# Reading side-chain swaps in a nanobody against a DUF4248 protein

The target is a DUF4248 domain-containing protein from Bacteroidaceae, possibly one domain of a longer chain. Its site combines helical surfaces with loops, including the tail of the sequence shown.

Target sequence: MKKEEETFAIRTYDKAELASLYCPGREPGAALQNLYRWIRRIPRLTEELNATGYNKYRHCYLKQEVEIIVKYLGEP

Starting nanobody (VHH): EVQLVESGGGLVQPGRSLTLSCAASGFGIRFVTMGWYRQAPGKQRELVAAIRKESTKYADSVKGRFTISRDNAKNSIYLQMNSLRPEDTALYYCAAIYRSLGLSYWGQGTQVTVSS

Backbone model:
Amino acid sequence: MKKEEETFAIRTYDKAELASLYCPGREPGAALQNLYRWIRRIPRLTEELNATGYNKYRHCYLKQEVEIIVKYLGEP
Amino acid sequence: EVQLVESGGGLVQPGRSLTLSCAASGFGIRFVTMGWYRQAPGKQRELVAAIRKESTKYADSVKGRFTISRDNAKNSIYLQMNSLRPEDTALYYCAAIYRSLGLSYWGQGTQVTVSS
Repeated sequence: MKKEEETFAIRTYDKAELASLYCPGREPGAALQNLYRWIRRIPRLTEELNATGYNKYRHCYLKQEVEIIVKYLGEP
Repeated sequence: EVQLVESGGGLVQPGRSLTLSCAASGFGIRFVTMGWYRQAPGKQRELVAAIRKESTKYADSVKGRFTISRDNAKNSIYLQMNSLRPEDTALYYCAAIYRSLGLSYWGQGTQVTVSS
């Protein structure tokens, strides 16, 4: 039996879930605000995200959106 | 556009120190596996040191002499190389490794030459 938690998987995540992976130990809302801030700081990230038809009102990032985020921010 | 720019290489005498720098642009390095690799003429490129978050790894040949560090505010990594030996002579590359994406990015390299 084994459980590996050290490898980040590219898949759909709830936004708060992904933010908590980037900011462990932070309150989920604060983690999410940090993630939003980090994304905003990189205009090309925002541009690529929007090019996929990204819906900012959805509570999750789709697999392709996570790929883009990881490309610019790194692996949580 | 992703760029990695190395600097700080040069010619130094054995036993001396150098600090290499690598400035990243186009992405944030905080959550990226960043590393220093080196390649001497006629040899394969080898890992020297890597850093990810709070974790570091070193090649056995440099352990205790070299230190990798990261400055997230400057979006840069550094390699402090102490007690340099002629065997450390190589072209040193900065790399960004994305295991989950199967991608890596590399700088053009900075030459370090250790000789009398």

All structures and changes in binding described here are computed, not measured. Numbering runs sequentially along each chain and follows no antibody scheme.

The nanobody initially uses all three binding loops. CDR1 meets target Tyr22, Trp38, Tyr72 and the tail, CDR2 reaches tail residues Glu75 and Pro76, and CDR3 covers target Ile10, Glu67, Val70, Lys71 and Glu75. Every swap is in the nanobody. Each mutant is built on and compared with the running best, initially the starting design, and only favored mutants carry forward.

## Phe31→Gln + Tyr98→Asp + Arg99→Tyr

What happens when rings in CDR1 and CDR3 become polar side chains, while an arginine becomes aromatic?

Prediction: The calculation strongly disfavors this mutant and cannot place it reliably. Phe31 originally rests against target Tyr22, Trp38 and Gly74, and Tyr98 against target Val70 and Lys71. Removing both rings probably sacrifices packing, though no single swap can be blamed.

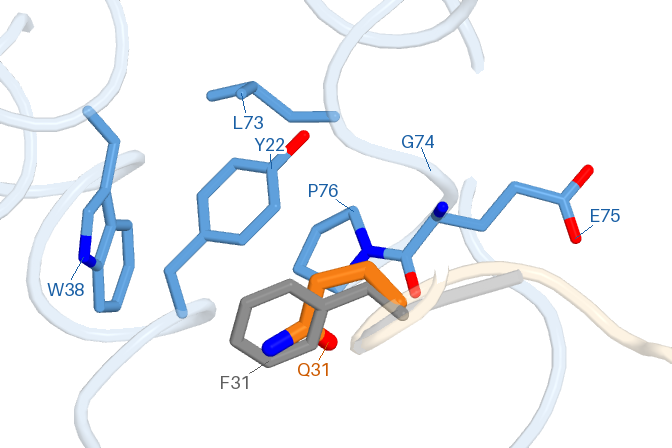
Phe31→Gln is overlaid on the earlier pose near target Tyr22 and Trp38, with the old side chain gray, the new orange and target residues blue. In every panel, a dashed line is a polar contact in that particular model; some don't hold up in repeat predictions, and the text doesn't count them.

## Phe27→Trp + Phe31→Thr + Arg99→Tyr

How does enlarging one CDR1 ring, removing the other and adding one to CDR3 fare?

Prediction: It is strongly disfavored, with no dependable pose. The swaps alter Phe27, which lies against target Tyr72, along with the well-packed Phe31 and Arg99, whose backbone hydrogen-bonds to target Glu75. Their effects cannot be separated.

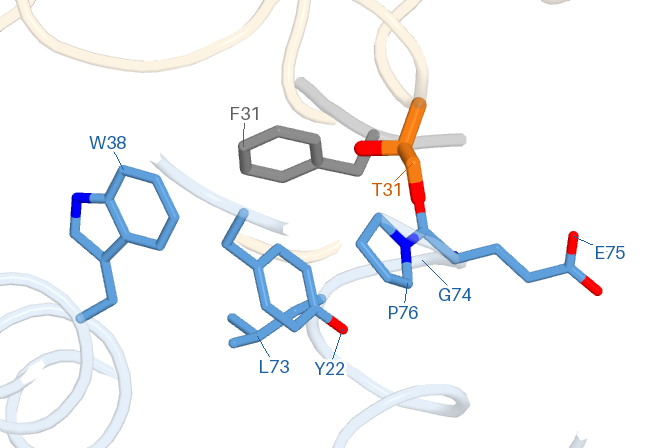
Phe31→Thr is shown beside target Tyr22, Trp38 and Gly74.

## Lys53→Ile

Can a branched hydrocarbon replace this CDR2 lysine?

Prediction: The calculation disfavors it. Lys53 touches target Pro76 and hydrogen-bonds to its backbone. Isoleucine's side chain cannot donate that bond, a plausible cost, although the mutant's placement is uncertain.

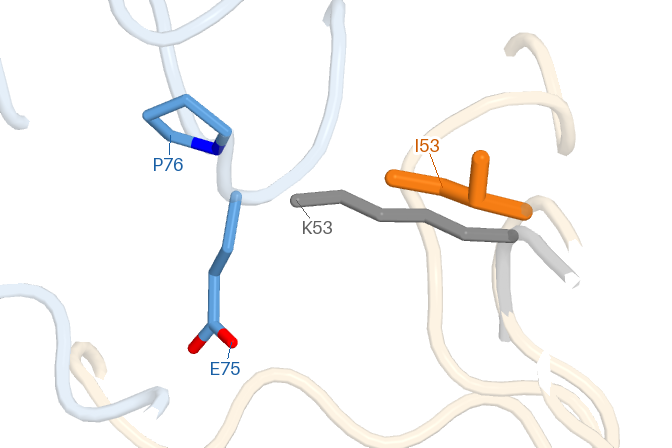
Lys53→Ile appears with target Glu75 and Pro76.

## Val32→Asn + Lys53→Phe + Tyr98→Trp

What follows from one swap in each loop?

Prediction: The combination is heavily disfavored and yields no trustworthy pose. Val32 only grazes target Leu73 and Gly74, whereas Lys53 and Tyr98 hydrogen-bond to the target backbone. Losing the lysine may contribute, as in the previous mutant, but tryptophan's own effect stays unknown.

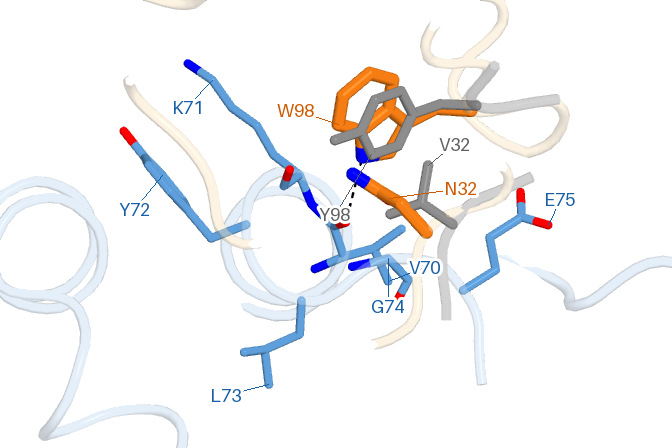
Tyr98→Trp and Val32→Asn are drawn along target Val70 through Glu75.

## Lys53→Arg

Does it matter which positive side chain occupies this CDR2 position?

Prediction: The calculation has no real preference, so lysine stays. Arginine trades the contacts with target Pro76 for a hydrogen bond to the backbone of target Tyr22, while nanobody Ser100 gains contact with target Phe8. Gains and losses seem to balance.

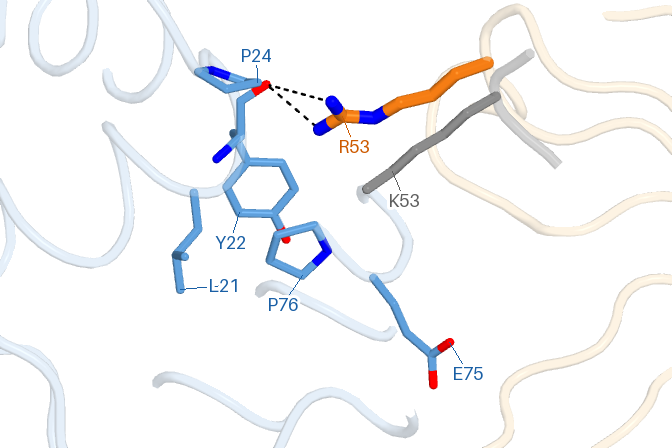
Lys53→Arg is shown with target Tyr22, Glu75 and Pro76.

## Arg52→Tyr

How does an aromatic ring fare in place of the neighboring CDR2 arginine?

Prediction: Tyrosine is disfavored, and its pose is unresolved. Arg52 hydrogen-bonds to the backbone of target Glu75 and Pro76. A stiff, neutral ring probably suits this acidic tail less than a flexible, positive donor does.

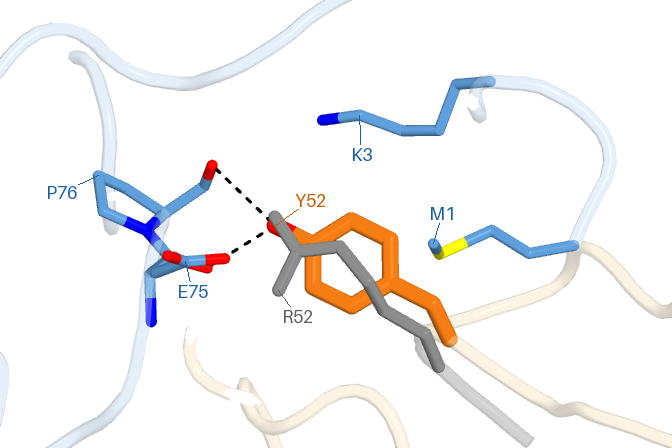
Arg52→Tyr appears with target Met1, Lys3, Glu75 and Pro76.

## Val32→Thr + Tyr98→His + Ser100→Ala

What if CDR1 gains a hydroxyl while two CDR3 side chains shrink?

Prediction: The mutant is neither favored nor disfavored. Thr32 remains peripheral, and His98 only brushes target Val70 and Lys71. Ala100 keeps the backbone hydrogen bond to target Glu75, but those from the serine hydroxyl and nanobody Arg99 disappear. The contacts do not explain why these losses cost so little.

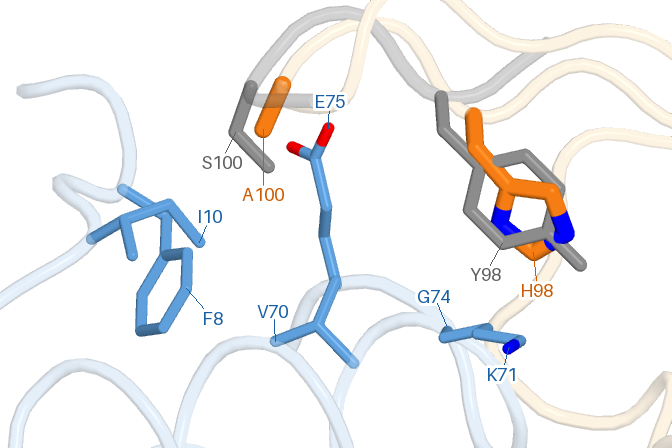
Ser100→Ala and Tyr98→His are drawn with target Ile10, Val70, Lys71 and Glu75.

## Tyr98→Asn

What does a small amide do in place of this CDR3 ring?

Prediction: The calculation favors it, making this the running best. Tyrosine's packing and its hydrogen bond to the backbone of target Lys71 give way to a bond to the backbone of target Val70. Nanobody Arg30 also gains contact with target Trp38. These gains may outweigh the losses, which include backbone bonds from Arg99 and Ser100 to target Glu75.

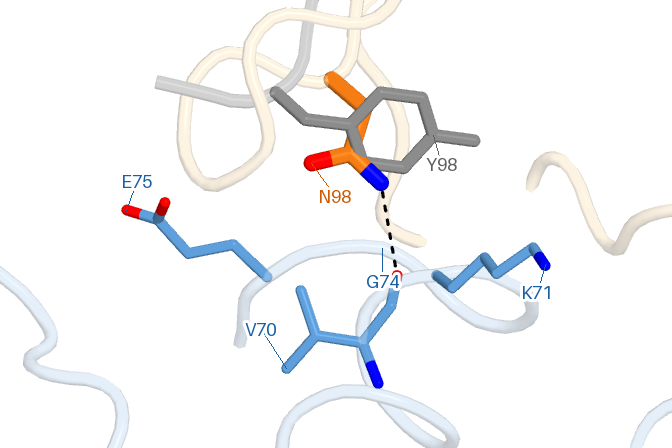
Tyr98→Asn is shown beside target Val70 and Lys71.

## Phe27→Leu

Can leucine stand in for this CDR1 phenylalanine?

Prediction: The swap is strongly disfavored, leaving no reliable pose. Phe27 lies against Tyr72 on a target helix. Leucine is also hydrophobic, so the ring's size or flat face probably matters.

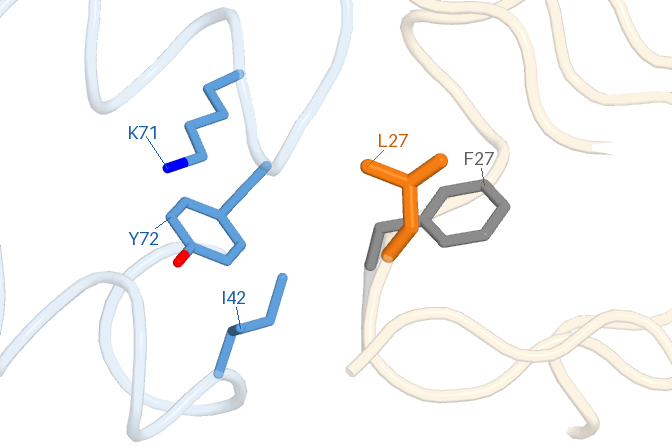
Phe27→Leu is overlaid on the earlier pose near target Ile42, Lys71 and Tyr72.

## Phe31→Leu

What about the same swap at the other CDR1 phenylalanine?

Prediction: The calculation strongly disfavors this too and settles on no clear arrangement. Phe31 spans target Tyr22, Trp38 and Gly74. Its ring may both fill that aromatic patch and position its backbone to hydrogen-bond with target Glu75.

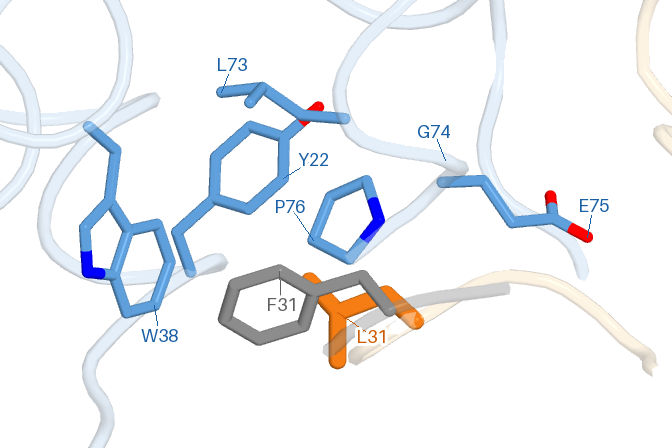
Phe31→Leu appears among target Tyr22, Trp38, Gly74 and Glu75.

## Gly28→Ser

What comes of giving this CDR1 glycine a small side chain?

Prediction: Computed binding is essentially unchanged, so glycine stays. Serine preserves the backbone-to-backbone hydrogen bond with target Tyr72 and adds contact with target Leu73. There is apparently room here, but this small addition earns little.

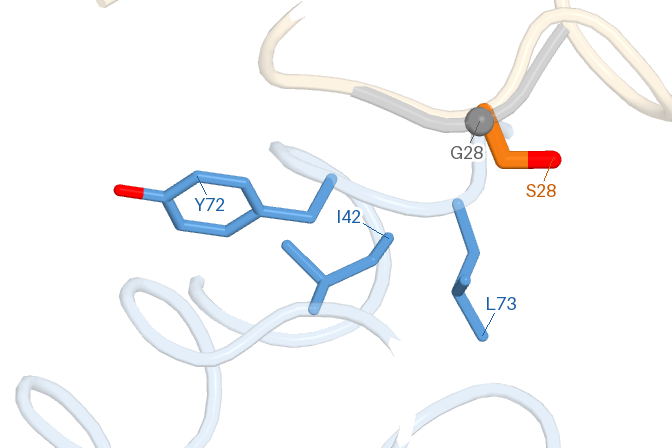
Gly28→Ser is drawn with target Ile42, Tyr72 and Leu73.

## Lys53→Arg

Does arginine in CDR2 behave differently now that the nanobody carries Asn98?

Prediction: Again the calculation is indifferent, and lysine remains. Arginine once more leaves target Pro76 for the backbone of target Tyr22, suggesting that either long, positive donor can find a partner.

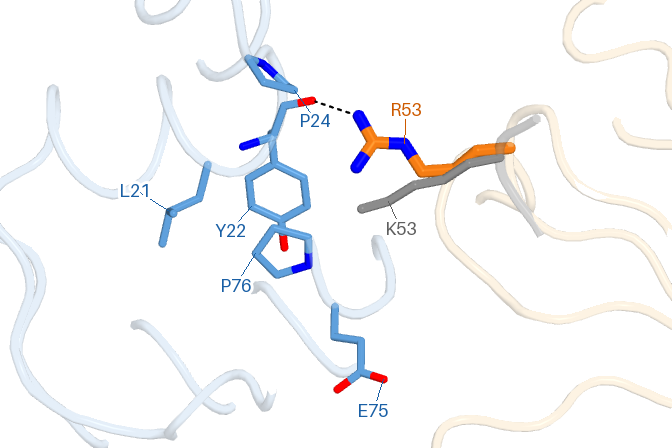
Lys53→Arg appears near target Leu21, Tyr22 and Pro76.

## Ser100→Leu

What happens when this small, polar CDR3 residue becomes larger and hydrophobic?

Prediction: Leucine is favored and joins the running best. Serine's hydrogen bond to target Glu75 is replaced by packing against target Phe8, Ile10 and Glu75. Covering the two hydrophobic loop residues is probably worth more than the lost bond.

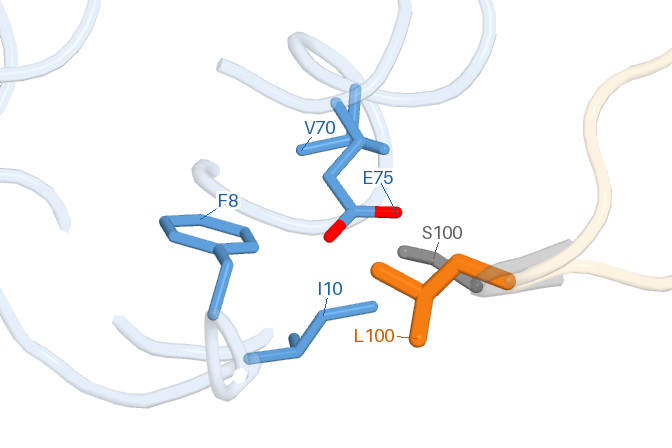
Ser100→Leu is shown with target Phe8, Ile10 and Glu75.

## Arg30→Glu + Asn98→Trp + Arg99→His

How does a charge reversal in CDR1 combine with two new rings in CDR3?

Prediction: The calculation favors the trio, and all three carry forward. Glu30 gives up arginine's contact with target Trp38. Trp98 keeps the hydrogen bond to the backbone of target Val70, adds one to Lys71, and lies against both and Glu75. The backbones of nanobody His99 and Leu100 now bond to target Glu75, and Phe31 extends its packing along the tail. Tryptophan plausibly contributes, but its share is not isolated.

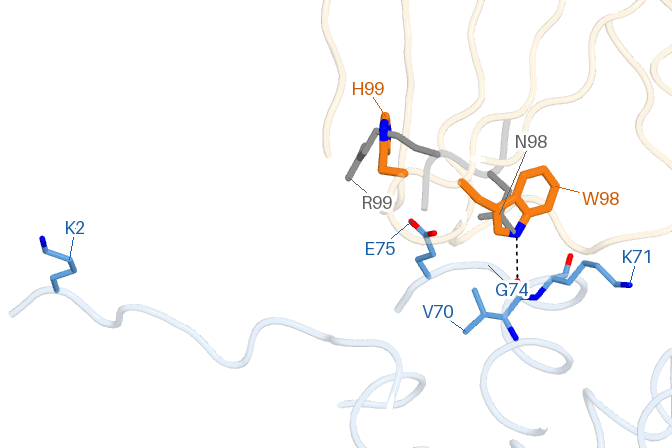
Asn98→Trp and Arg99→His appear with target Val70, Lys71 and Glu75.

## Arg52→Lys

Can lysine take over from arginine in CDR2?

Prediction: The two come out about even, and arginine is retained. Lysine loses the hydrogen bond to the backbone of target Pro76, but keeps the one to Glu75 and rests against that residue. A flexible, positive donor seems sufficient.

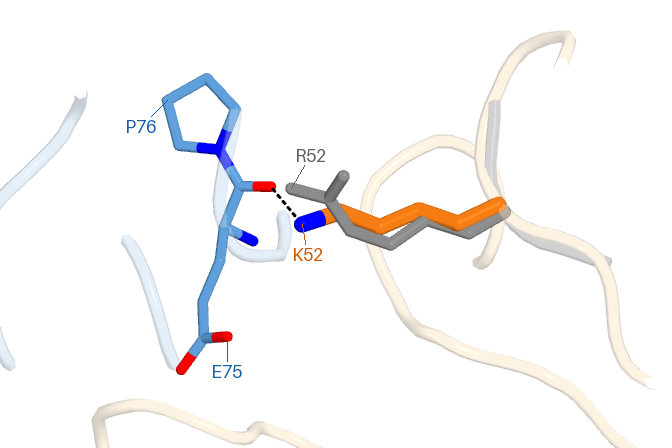
Arg52→Lys is drawn beside target Glu75 and Pro76.

## Phe27→Met + Gly28→Ile + Leu101→Trp

What if CDR1 loses a ring and gains a branched side chain while CDR3 grows bulkier?

Prediction: This mutant is heavily disfavored by the calculation. Met27 loses contact with target Tyr72. Ile28 reaches target Trp38 and Leu73 but lacks the backbone bond to Tyr72. Trp101 retains target Val70 and Lys71 while losing Ile10, Glu67 and Glu75. Nanobody Phe31 and Trp98 also lose hydrogen bonds, suggesting a broad disturbance that cannot be assigned to one swap.

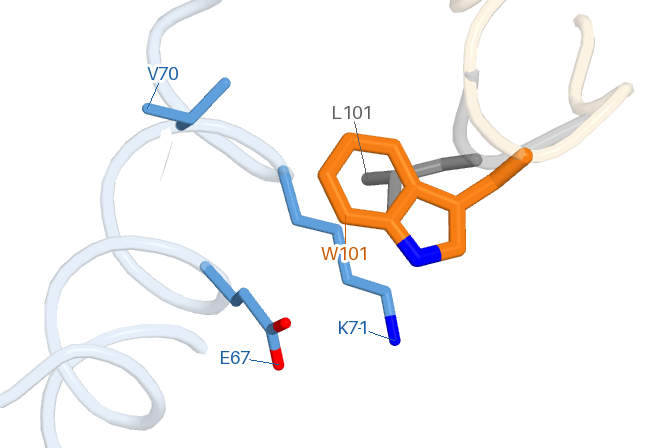
Leu101→Trp is shown near target Glu67, Val70 and Lys71, with the old binder overlaid on the new pose.

## Arg52→Val

How does a short, nonpolar side chain fare at this CDR2 position?

Prediction: Valine is strongly disfavored, and no credible pose emerges. Its side chain cannot reproduce arginine's hydrogen bonds to target Glu75 and Pro76. Together with the tyrosine and lysine mutants, this suggests a need for reach and positive charge.

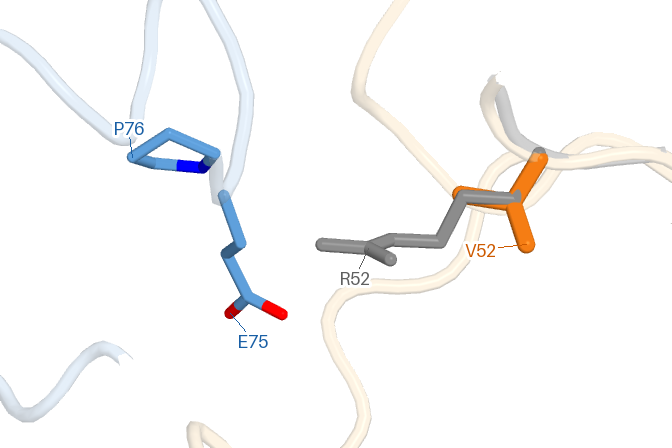
Arg52→Val is overlaid on the earlier pose beside target Glu75 and Pro76.

## Gly28→Lys

What does a long, charged side chain do in place of the CDR1 glycine?

Prediction: Favored by the calculation, this mutant becomes the running best. Lys28 preserves the backbone bond with target Tyr72 and adds packing against target Trp38 and Leu73. Its flexible hydrocarbon stem probably covers surface that serine cannot reach.

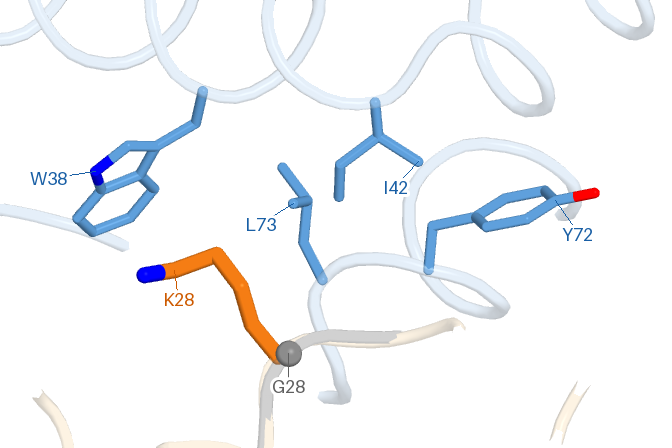
Gly28→Lys appears with target Trp38, Tyr72 and Leu73.

## Trp98→Phe

What changes with a smaller aromatic ring at this CDR3 position?

Prediction: The calculation disfavors phenylalanine. It touches only target Lys71 and loses both hydrogen bonds to the target backbone, while nanobody Phe31 and Leu101 lose some contacts with the tail. Tryptophan's ring NH and broader surface probably both count.

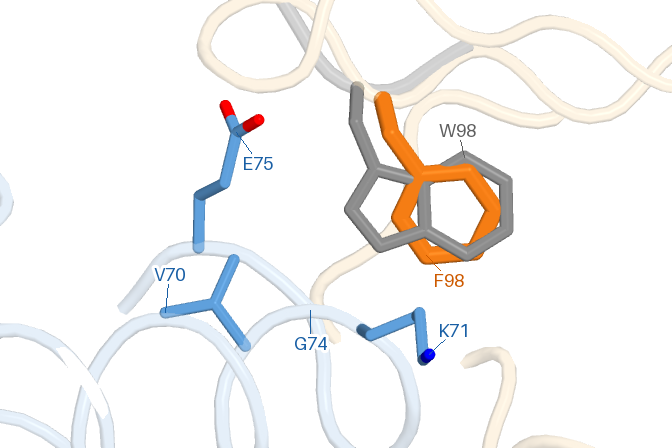
Trp98→Phe is drawn with target Val70, Lys71 and Glu75.

## The resulting design and what the target prefers

The overall best carries Gly28→Lys + Arg30→Glu + Tyr98→Trp + Arg99→His + Ser100→Leu. The calculation strongly favors it over the start and models its interface with confidence.

Final sequence: EVQLVESGGGLVQPGRSLTLSCAASGFKIEFVTMGWYRQAPGKQRELVAAIRKESTKYADSVKGRFTISRDNAKNSIYLQMNSLRPEDTALYYCAAIWHLLGLSYWGQGTQVTVSS

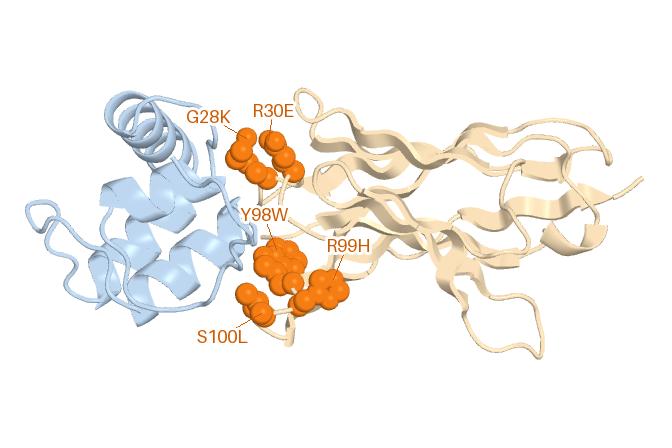
The final complex shows the target in pale blue and the nanobody in pale orange, with side chains that differ from the start as orange spheres.

In CDR1, the predictions favor phenylalanine at both 27 and 31, the first against target Tyr72 and the second against target Tyr22 and Trp38. At 28 they favor lysine, which adds packing while preserving the backbone hydrogen bond. In CDR2 they favor long, positive donors at 52 and 53 to reach the target backbone, with lysine and arginine about equal.

In CDR3, the favored residues at 98, asparagine and tryptophan, both hydrogen-bond to the backbone of target Val70, and tryptophan adds broad packing. Leucines at 100 and 101 cover the hydrophobic surface of target Phe8, Ile10 and Val70, while the loop's backbone bonds to target Glu75. The separate value of nanobody Glu30 and His99 is untested.

The predictions argue against leucine at 27 or 31, tyrosine or valine at 52, isoleucine at 53 and phenylalanine at 98. Tryptophan at 101 is suspect only as part of a combination. Overall, they favor a binder that lays rings and hydrocarbon on the target's nonpolar patches while keeping hydrogen-bond donors aimed at its exposed backbone.